# Side-chain choices in a minibinder for a collagen-like protein

A glutamate sits amid leucines, isoleucines and alanines on the helical face of the target, a collagen-like protein. A 67-residue minibinder lays two helices along this face, and both touch that glutamate. All structures and binding effects here, however plausible, are computed rather than measured.

Target: MSQANIPNITPTISITIGDSVNLLLASIALEELALAHIINAEAEKIQYVLGTLPGTSGLSPAATLSNLLAIDRSVERTLQEVIKKEILLQIKLDNIVNGLPISPPPSP

Starting binder: DDATRDLEEALAAVQAFLSTLREMARGMRASGSPSFARLLRTVESAIETHEAFAEQIERELRDRRAQ

Here is the predicted structure of the unmutated complex.
Amino acid sequence: MSQANIPNITPTISITIGDSVNLLLASIALEELALAHIINAEAEKIQYVLGTLPGTSGLSPAATLSNLLAIDRSVERTLQEVIKKEILLQIKLDNIVNGLPISPPPSP
Amino acid sequence: DDATRDLEEALAAVQAFLSTLREMARGMRASGSPSFARLLRTVESAIETHEAFAEQIERELRDRRAQ
Repeated sequence: MSQANIPNITPTISITIGDSVNLLLASIALEELALAHIINAEAEKIQYVLGTLPGTSGLSPAATLSNLLAIDRSVERTLQEVIKKEILLQIKLDNIVNGLPISPPPSP
Repeated sequence: DDATRDLEEALAAVQAFLSTLREMARGMRASGSPSFARLLRTVESAIETHEAFAEQIERELRDRRAQ
């Protein structure tokens, strides 16, 4: 179910061609920041599992091993998507810098 | 300059990302667990990708500051 919005840009600021480039660069910065927050959350999961293995000389209960494998798979899946998005951001920046016309994204 | 600020913010985010990836890799290597072998390889690939992006952003910042 999508709400039909009129696809107009009604910014509080006038939009020029220079403003469009700046908006695209801001989107790269925001997307990269969002990816950094995602990976920080994944890193906390890994650090948690690694930290729950200390004291008993590598002895692991079955539940701890199961959590390790599940978190390992989940983190890998997320990271593979992050790598793909990072490559797309590299291409986006290259296009902006080289002056290629960048079509604005379609309205939702 | 908004463009320079946006690039600086992107670079800071990439550098924070790299710090986290390197910490993850270090922890997994220190664990010695073969269960992480595939994930560690993926993390190393991500480090390489993000290092390349950081260099790209740094290059653009140098170019803009020289103007």

The glutamate is target E32. Every edit is made to the binder, and each variant is built on and compared with the baseline, the best design so far.

1. Do F17Y and T20L improve complementarity with the target? No, predicted binding worsens. In the binder's first helix, F17 rests against target L35, A36, I39 and V82, while T20 touches target I39 and hydrogen-bonds to N40. The variant has no reliable pose, but burying a new hydroxyl or losing threonine's hydrogen bond could each be costly.

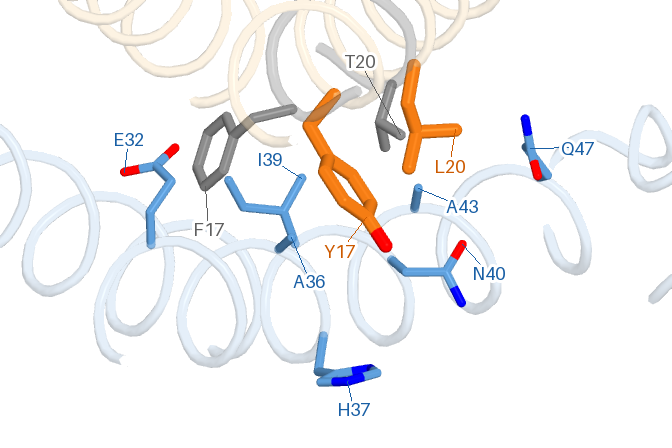
F17Y and T20L near target A36, I39 and N40, with old side chains gray, new ones orange and target residues blue. Only one of the repeated predictions is pictured each time, with dashes for its possible hydrogen bonds; some don't hold up in repeat predictions, and the text doesn't count them.

2. Should the F36L, L39A variant be considered a downgrade from the baseline? Yes, a predicted downgrade. In the binder's second helix, F36 meets target L50 and L68, and L39 meets target D72, V75 and E76. The new contacts are uncertain, though both smaller side chains probably bury less surface.

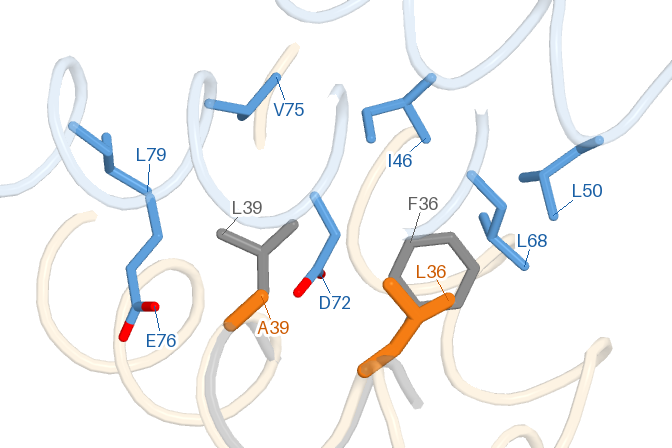
F36L and L39A, overlaid on the baseline pose, near target L50, L68 and V75.

3. Claim: the M28R, T49L variant binds better than the baseline. Agree or disagree? Disagree; it is predicted to bind worse. Binder M28 grazes target I46 and L50, while T49 lies against target E86 and makes a backbone hydrogen bond with Q90. No dependable pose emerges, but a charge beside hydrophobic residues and a leucine beside polar ones may both be mismatched.

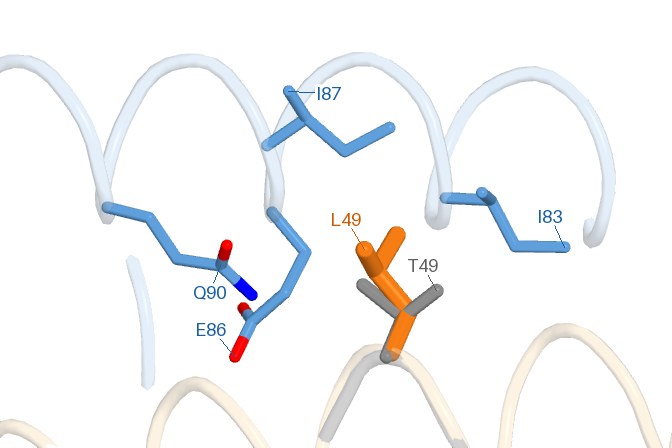
T49L, overlaid on the baseline pose, near target E86 and Q90.

4. Does binding survive D6E and E60D intact? No, it is predicted to weaken. Binder D6 touches target L25 and A26, and E60 touches target V97. Both edits keep the negative charge, lengthening one side chain and shortening the other. With the variant's placement uncertain, the contacts do not explain the loss.

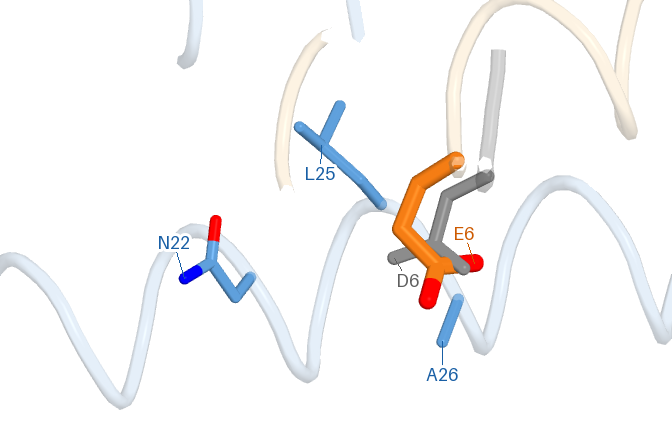
D6E beside target N22, L25 and A26.

5. How does binding shift, if at all, with A13V and F36Y? The prediction shifts downward. Binder A13 fits against target E32 and L33, where branched valine may be too bulky. Tyrosine would add a polar group where binder F36 meets two target leucines. Neither explanation can be checked against a trustworthy pose.

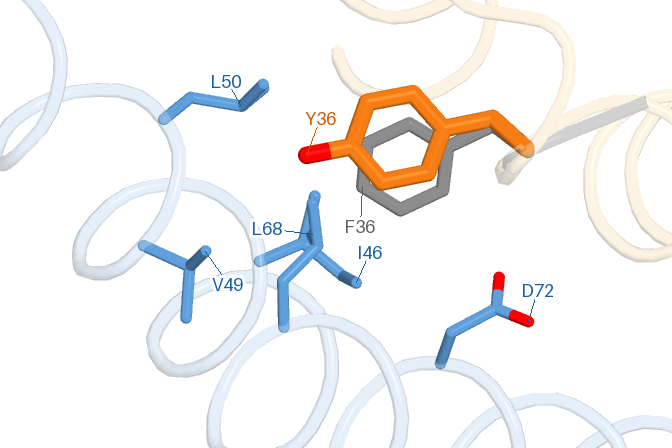
F36Y, overlaid on the baseline pose, near target L50 and L68.

6. Do L7F and F53I improve the fit at the interface? No, computed binding worsens. Binder L7 touches target L25, whereas F53 spans target E32, E86, L89, Q90 and L93. The new arrangement is unresolved, but isoleucine probably cannot match the ring's reach, and the larger F7 may crowd its neighbors.

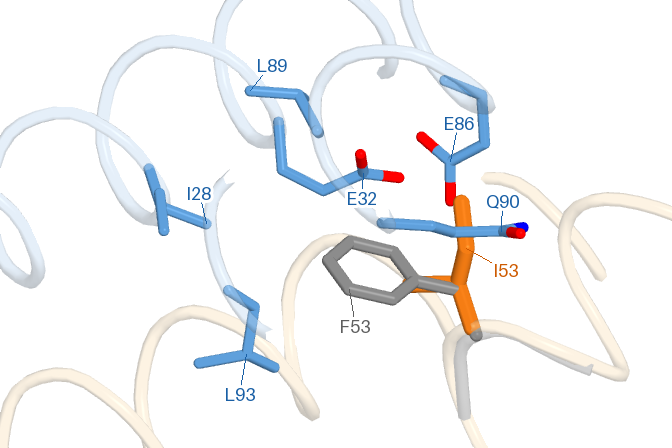
F53I, overlaid on the baseline pose, near target E32, L89 and L93.

7. Is the L39W, F53V variant a downgrade from the baseline? Yes, it is predicted to be. Tryptophan may overfill the space binder L39 occupies beside target V75, while valine may leave a gap by target L89 and L93. The variant cannot be placed reliably, and either edit could be responsible.

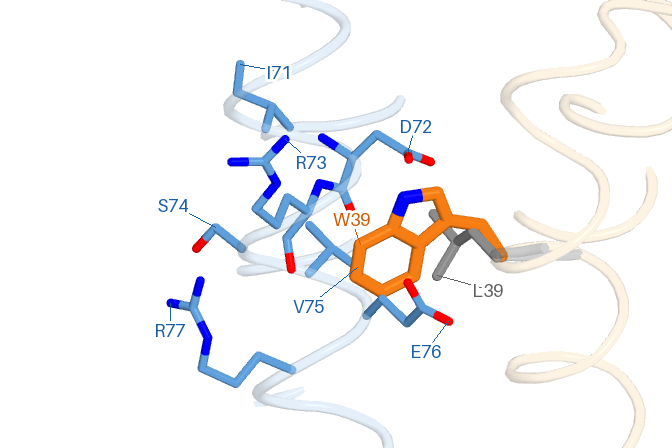
L39W, overlaid on the baseline pose, near target D72, V75 and E76.

8. Claim: F36V with R38A makes a better binder. Agree or disagree? Disagree; predicted binding is far worse. Binder R38 forms a salt bridge with target E76, which alanine cannot do, and valine offers target L50 and L68 less surface than F36. Although no clear pose results, weakening two neighboring anchors plausibly explains the large drop.

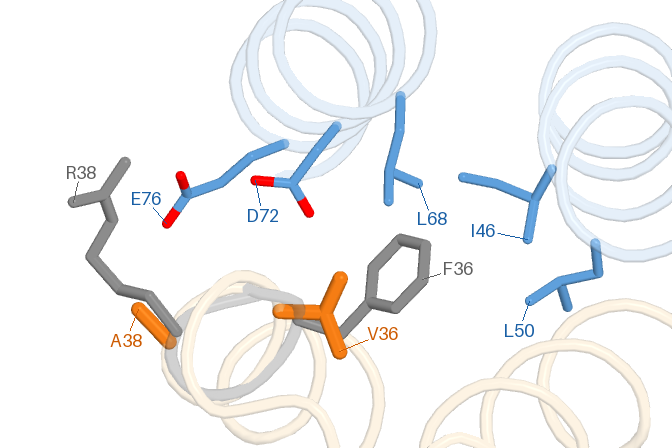
F36V and R38A, overlaid on the baseline pose, near target L50, L68 and E76.

9. Does binding come through V14S and L39P intact? No, it weakens sharply in the prediction. Binder V14 lies against target E32, and serine is smaller and more polar. Proline, replacing the leucine beside target V75, lacks the backbone NH that a helix uses for hydrogen bonding. Distortion is a reasonable inference, though the new contacts are unknown.

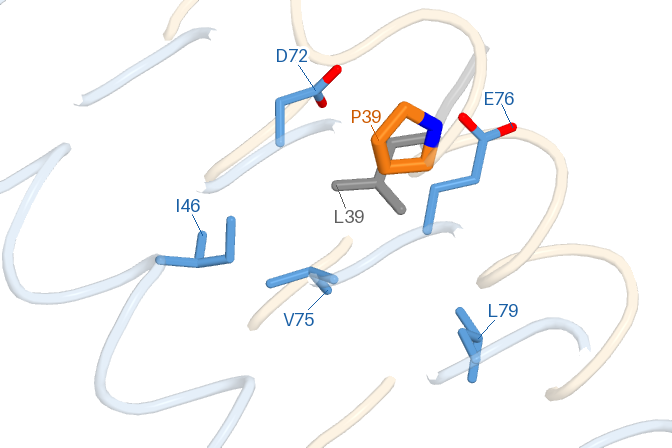
L39P, overlaid on the baseline pose, near target D72, V75 and E76.

10. Which way, if any, does binding move with F36L and R38A? Predicted binding moves far downward. Again the ring by target L50 and the charge by target E76 go together, and the pose is uncertain. F36L fares less badly with L39A in variant 2, suggesting that, alongside it, losing binder R38 costs more than trimming L39.

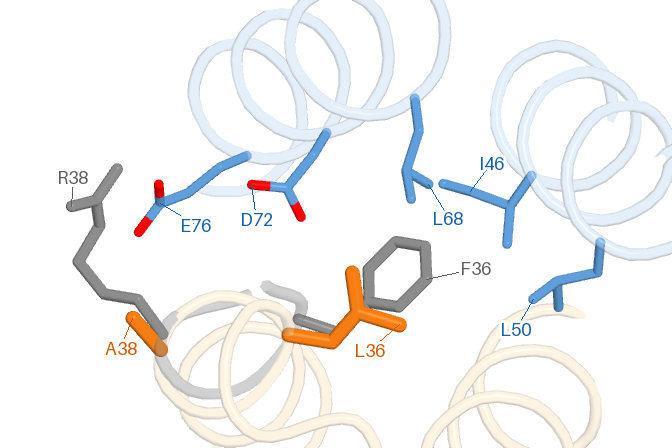
F36L and R38A, overlaid on the baseline pose, near target L50, L68 and E76.

11. Do A52H and F53Y improve complementarity? No, modelled binding worsens. Binder A52 only brushes target Q90, while F53 nestles among residues including target L89 and L93. Histidine's bulk or tyrosine's hydroxyl may be hard to accommodate, but there is no firm pose to tell which.

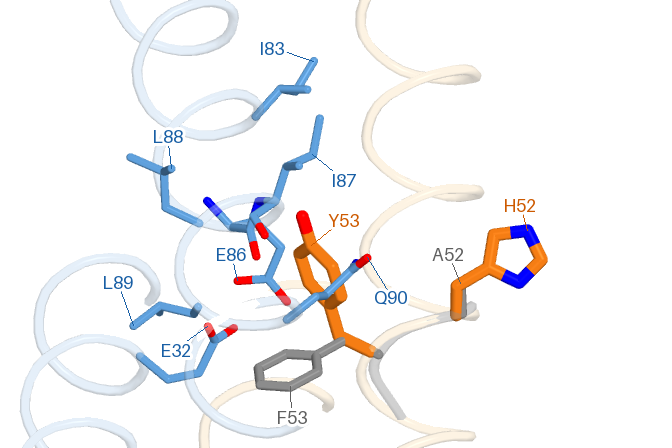
A52H and F53Y, overlaid on the baseline pose, near target E86, L89 and Q90.

12. Should the D2L, D6I variant count as a downgrade? No, it is a large predicted upgrade. Binder D2 hardly reaches target N22, whereas L2 settles against it. Binder I6 keeps the aspartate's contacts with target L25 and A26 and adds N22. Elsewhere, binder H50 gains a hydrogen bond to target E86. Hydrophobic side chains probably cover this largely nonpolar patch without the cost of stripping water from carboxylates. The edits share the credit, and both enter the baseline.

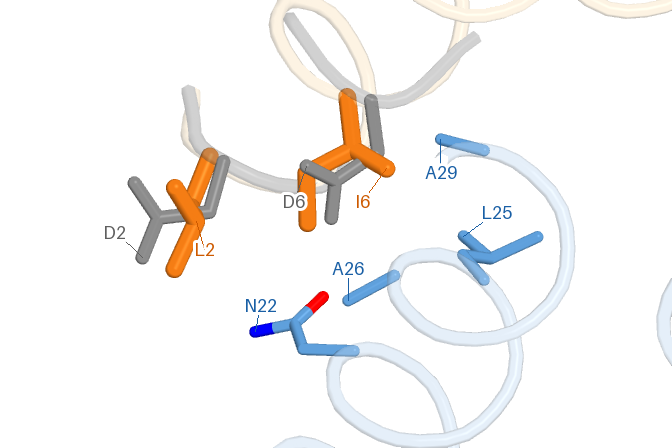
D2L and D6I beside target N22, L25 and A26.

13. Claim: the I6L, T42K variant outdoes the new baseline. Agree or disagree? Disagree; predicted binding is about equal. Binder L6 touches the same target residues as I6. Binder K42 loses threonine's hydrogen bond to target E76, but stays against E76 and L79 and reaches Q80 and I83. Binder V43 and A46 lose touch with target L79. Gains and losses may cancel, and neither edit is kept.

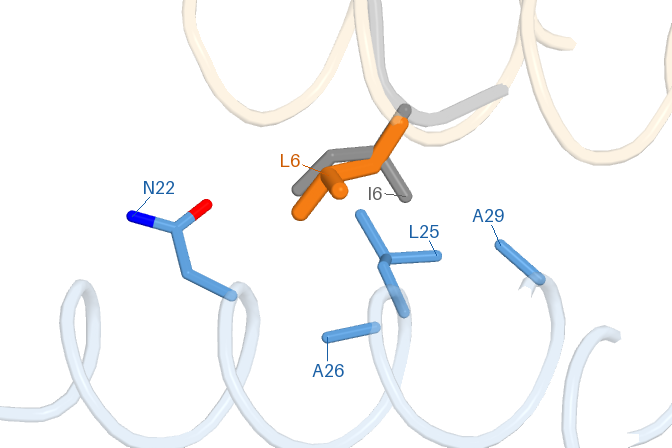
I6L beside target N22, L25 and A26.

14. Does binding survive F17K and H50R intact? No, it is expected to weaken. Binder K17 forms salt bridges with target E32 and E86 and a hydrogen bond to the E32 backbone, but loses the ring's contact with target V82. Binder R50 trades a hydrogen bond with target E86 for a salt bridge. Target I39 also loses binder M24, and target L79 loses binder V43 and A46. Burying charges and loosening the packing may cost more than the salt bridges repay.

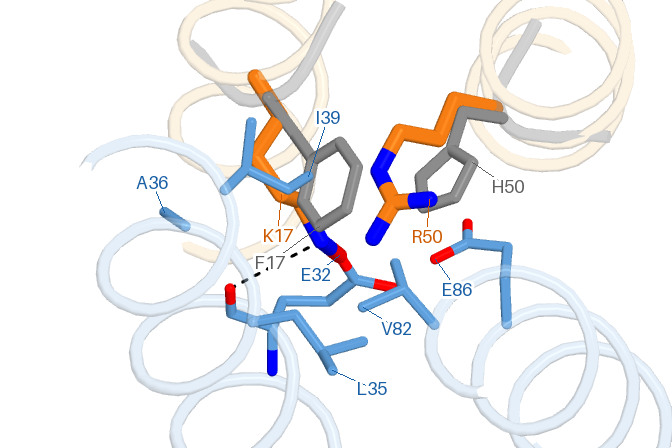
F17K and H50R near target E32, V82 and E86.

15. How does binding shift, if at all, with L2K and L39F? It shifts steeply downward in the prediction. Lysine puts a charge where binder L2 covers target N22, and phenylalanine puts a rigid ring where L39 fits among target I46, D72, V75 and E76. No credible pose is available, but every replacement of L39 accompanies a loss, hinting that leucine's shape matters.

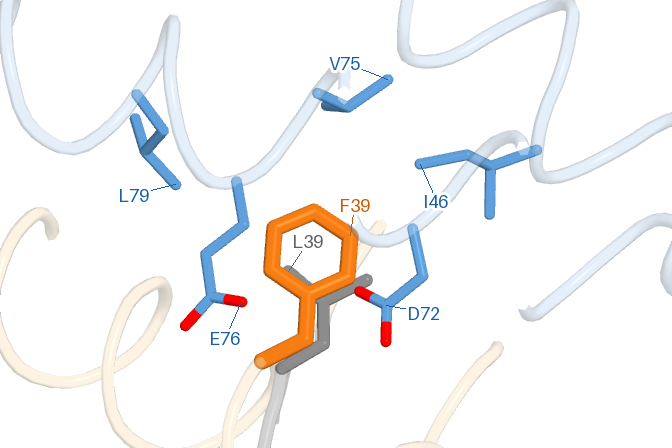
L39F near target I46, V75 and E76.

16. Do F17H and D63R improve complementarity with the target? Yes, predicted binding improves. Binder H17 gives up target V82 but keeps L35, A36 and I39, and it hydrogen-bonds to target E32 and to the backbones of E32 and A36. Binder R63 just brushes target V97, where D63 has no steady contact. Binder M24 trades target I39 for I46 and F36 gains target V49, while T20 loses its hydrogen bond to target N40 and V43 leaves target L79. Histidine may suit this site by combining a flat ring with polar atoms, though its effect is not isolated. Both edits are kept.

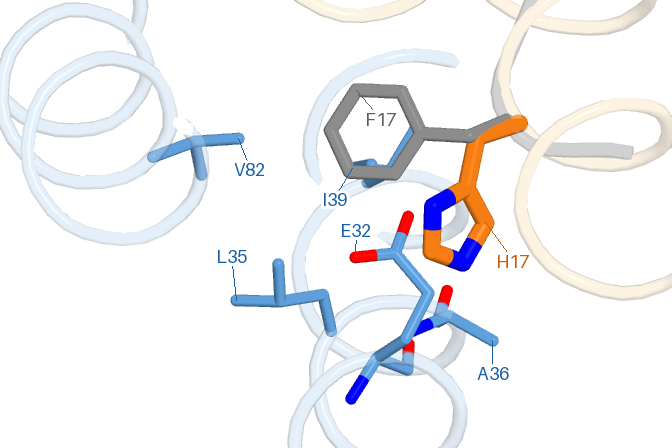
F17H among target E32, L35, A36 and I39.

The best design overall is variant 16, which carries D2L, D6I, F17H and D63R and is predicted to bind far better than the start.

Final binder: DLATRILEEALAAVQAHLSTLREMARGMRASGSPSFARLLRTVESAIETHEAFAEQIERELRRRRAQ

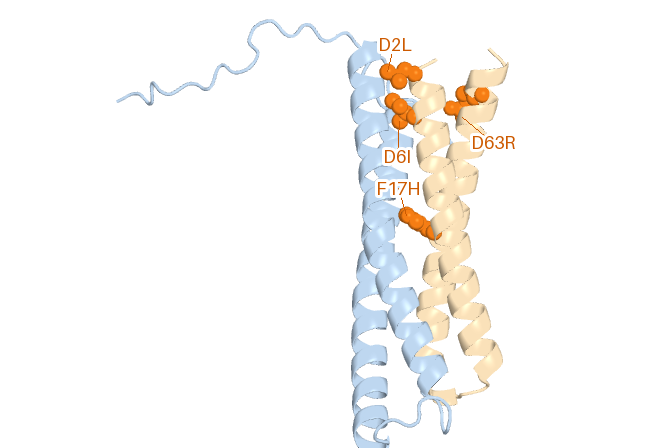
The final complex, with the target pale blue, the binder pale orange and side chains that differ from the start as orange spheres.

On the binder's first helix, the predictions favor aliphatic side chains at positions 2 and 6, covering target N22, L25 and A26, with isoleucine or apparently leucine serving at 6. At position 17 they favor histidine, tested together with R63, which both fits the hydrophobic surface and hydrogen-bonds to target E32.

On the second helix, they favor keeping F36 against target L50, R38 paired with target E76, L39 beside target V75, and F53 across target L89 and L93, with polar T49 and H50 facing target E86. Because the edits come in pairs, single-position preferences remain inferences. With that caution, the predictions argue against charges at binder positions 2 and 6, lysine or tyrosine at 17, proline at 39, removing the R38 salt bridge, and resizing the side chains at 36, 39 or 53.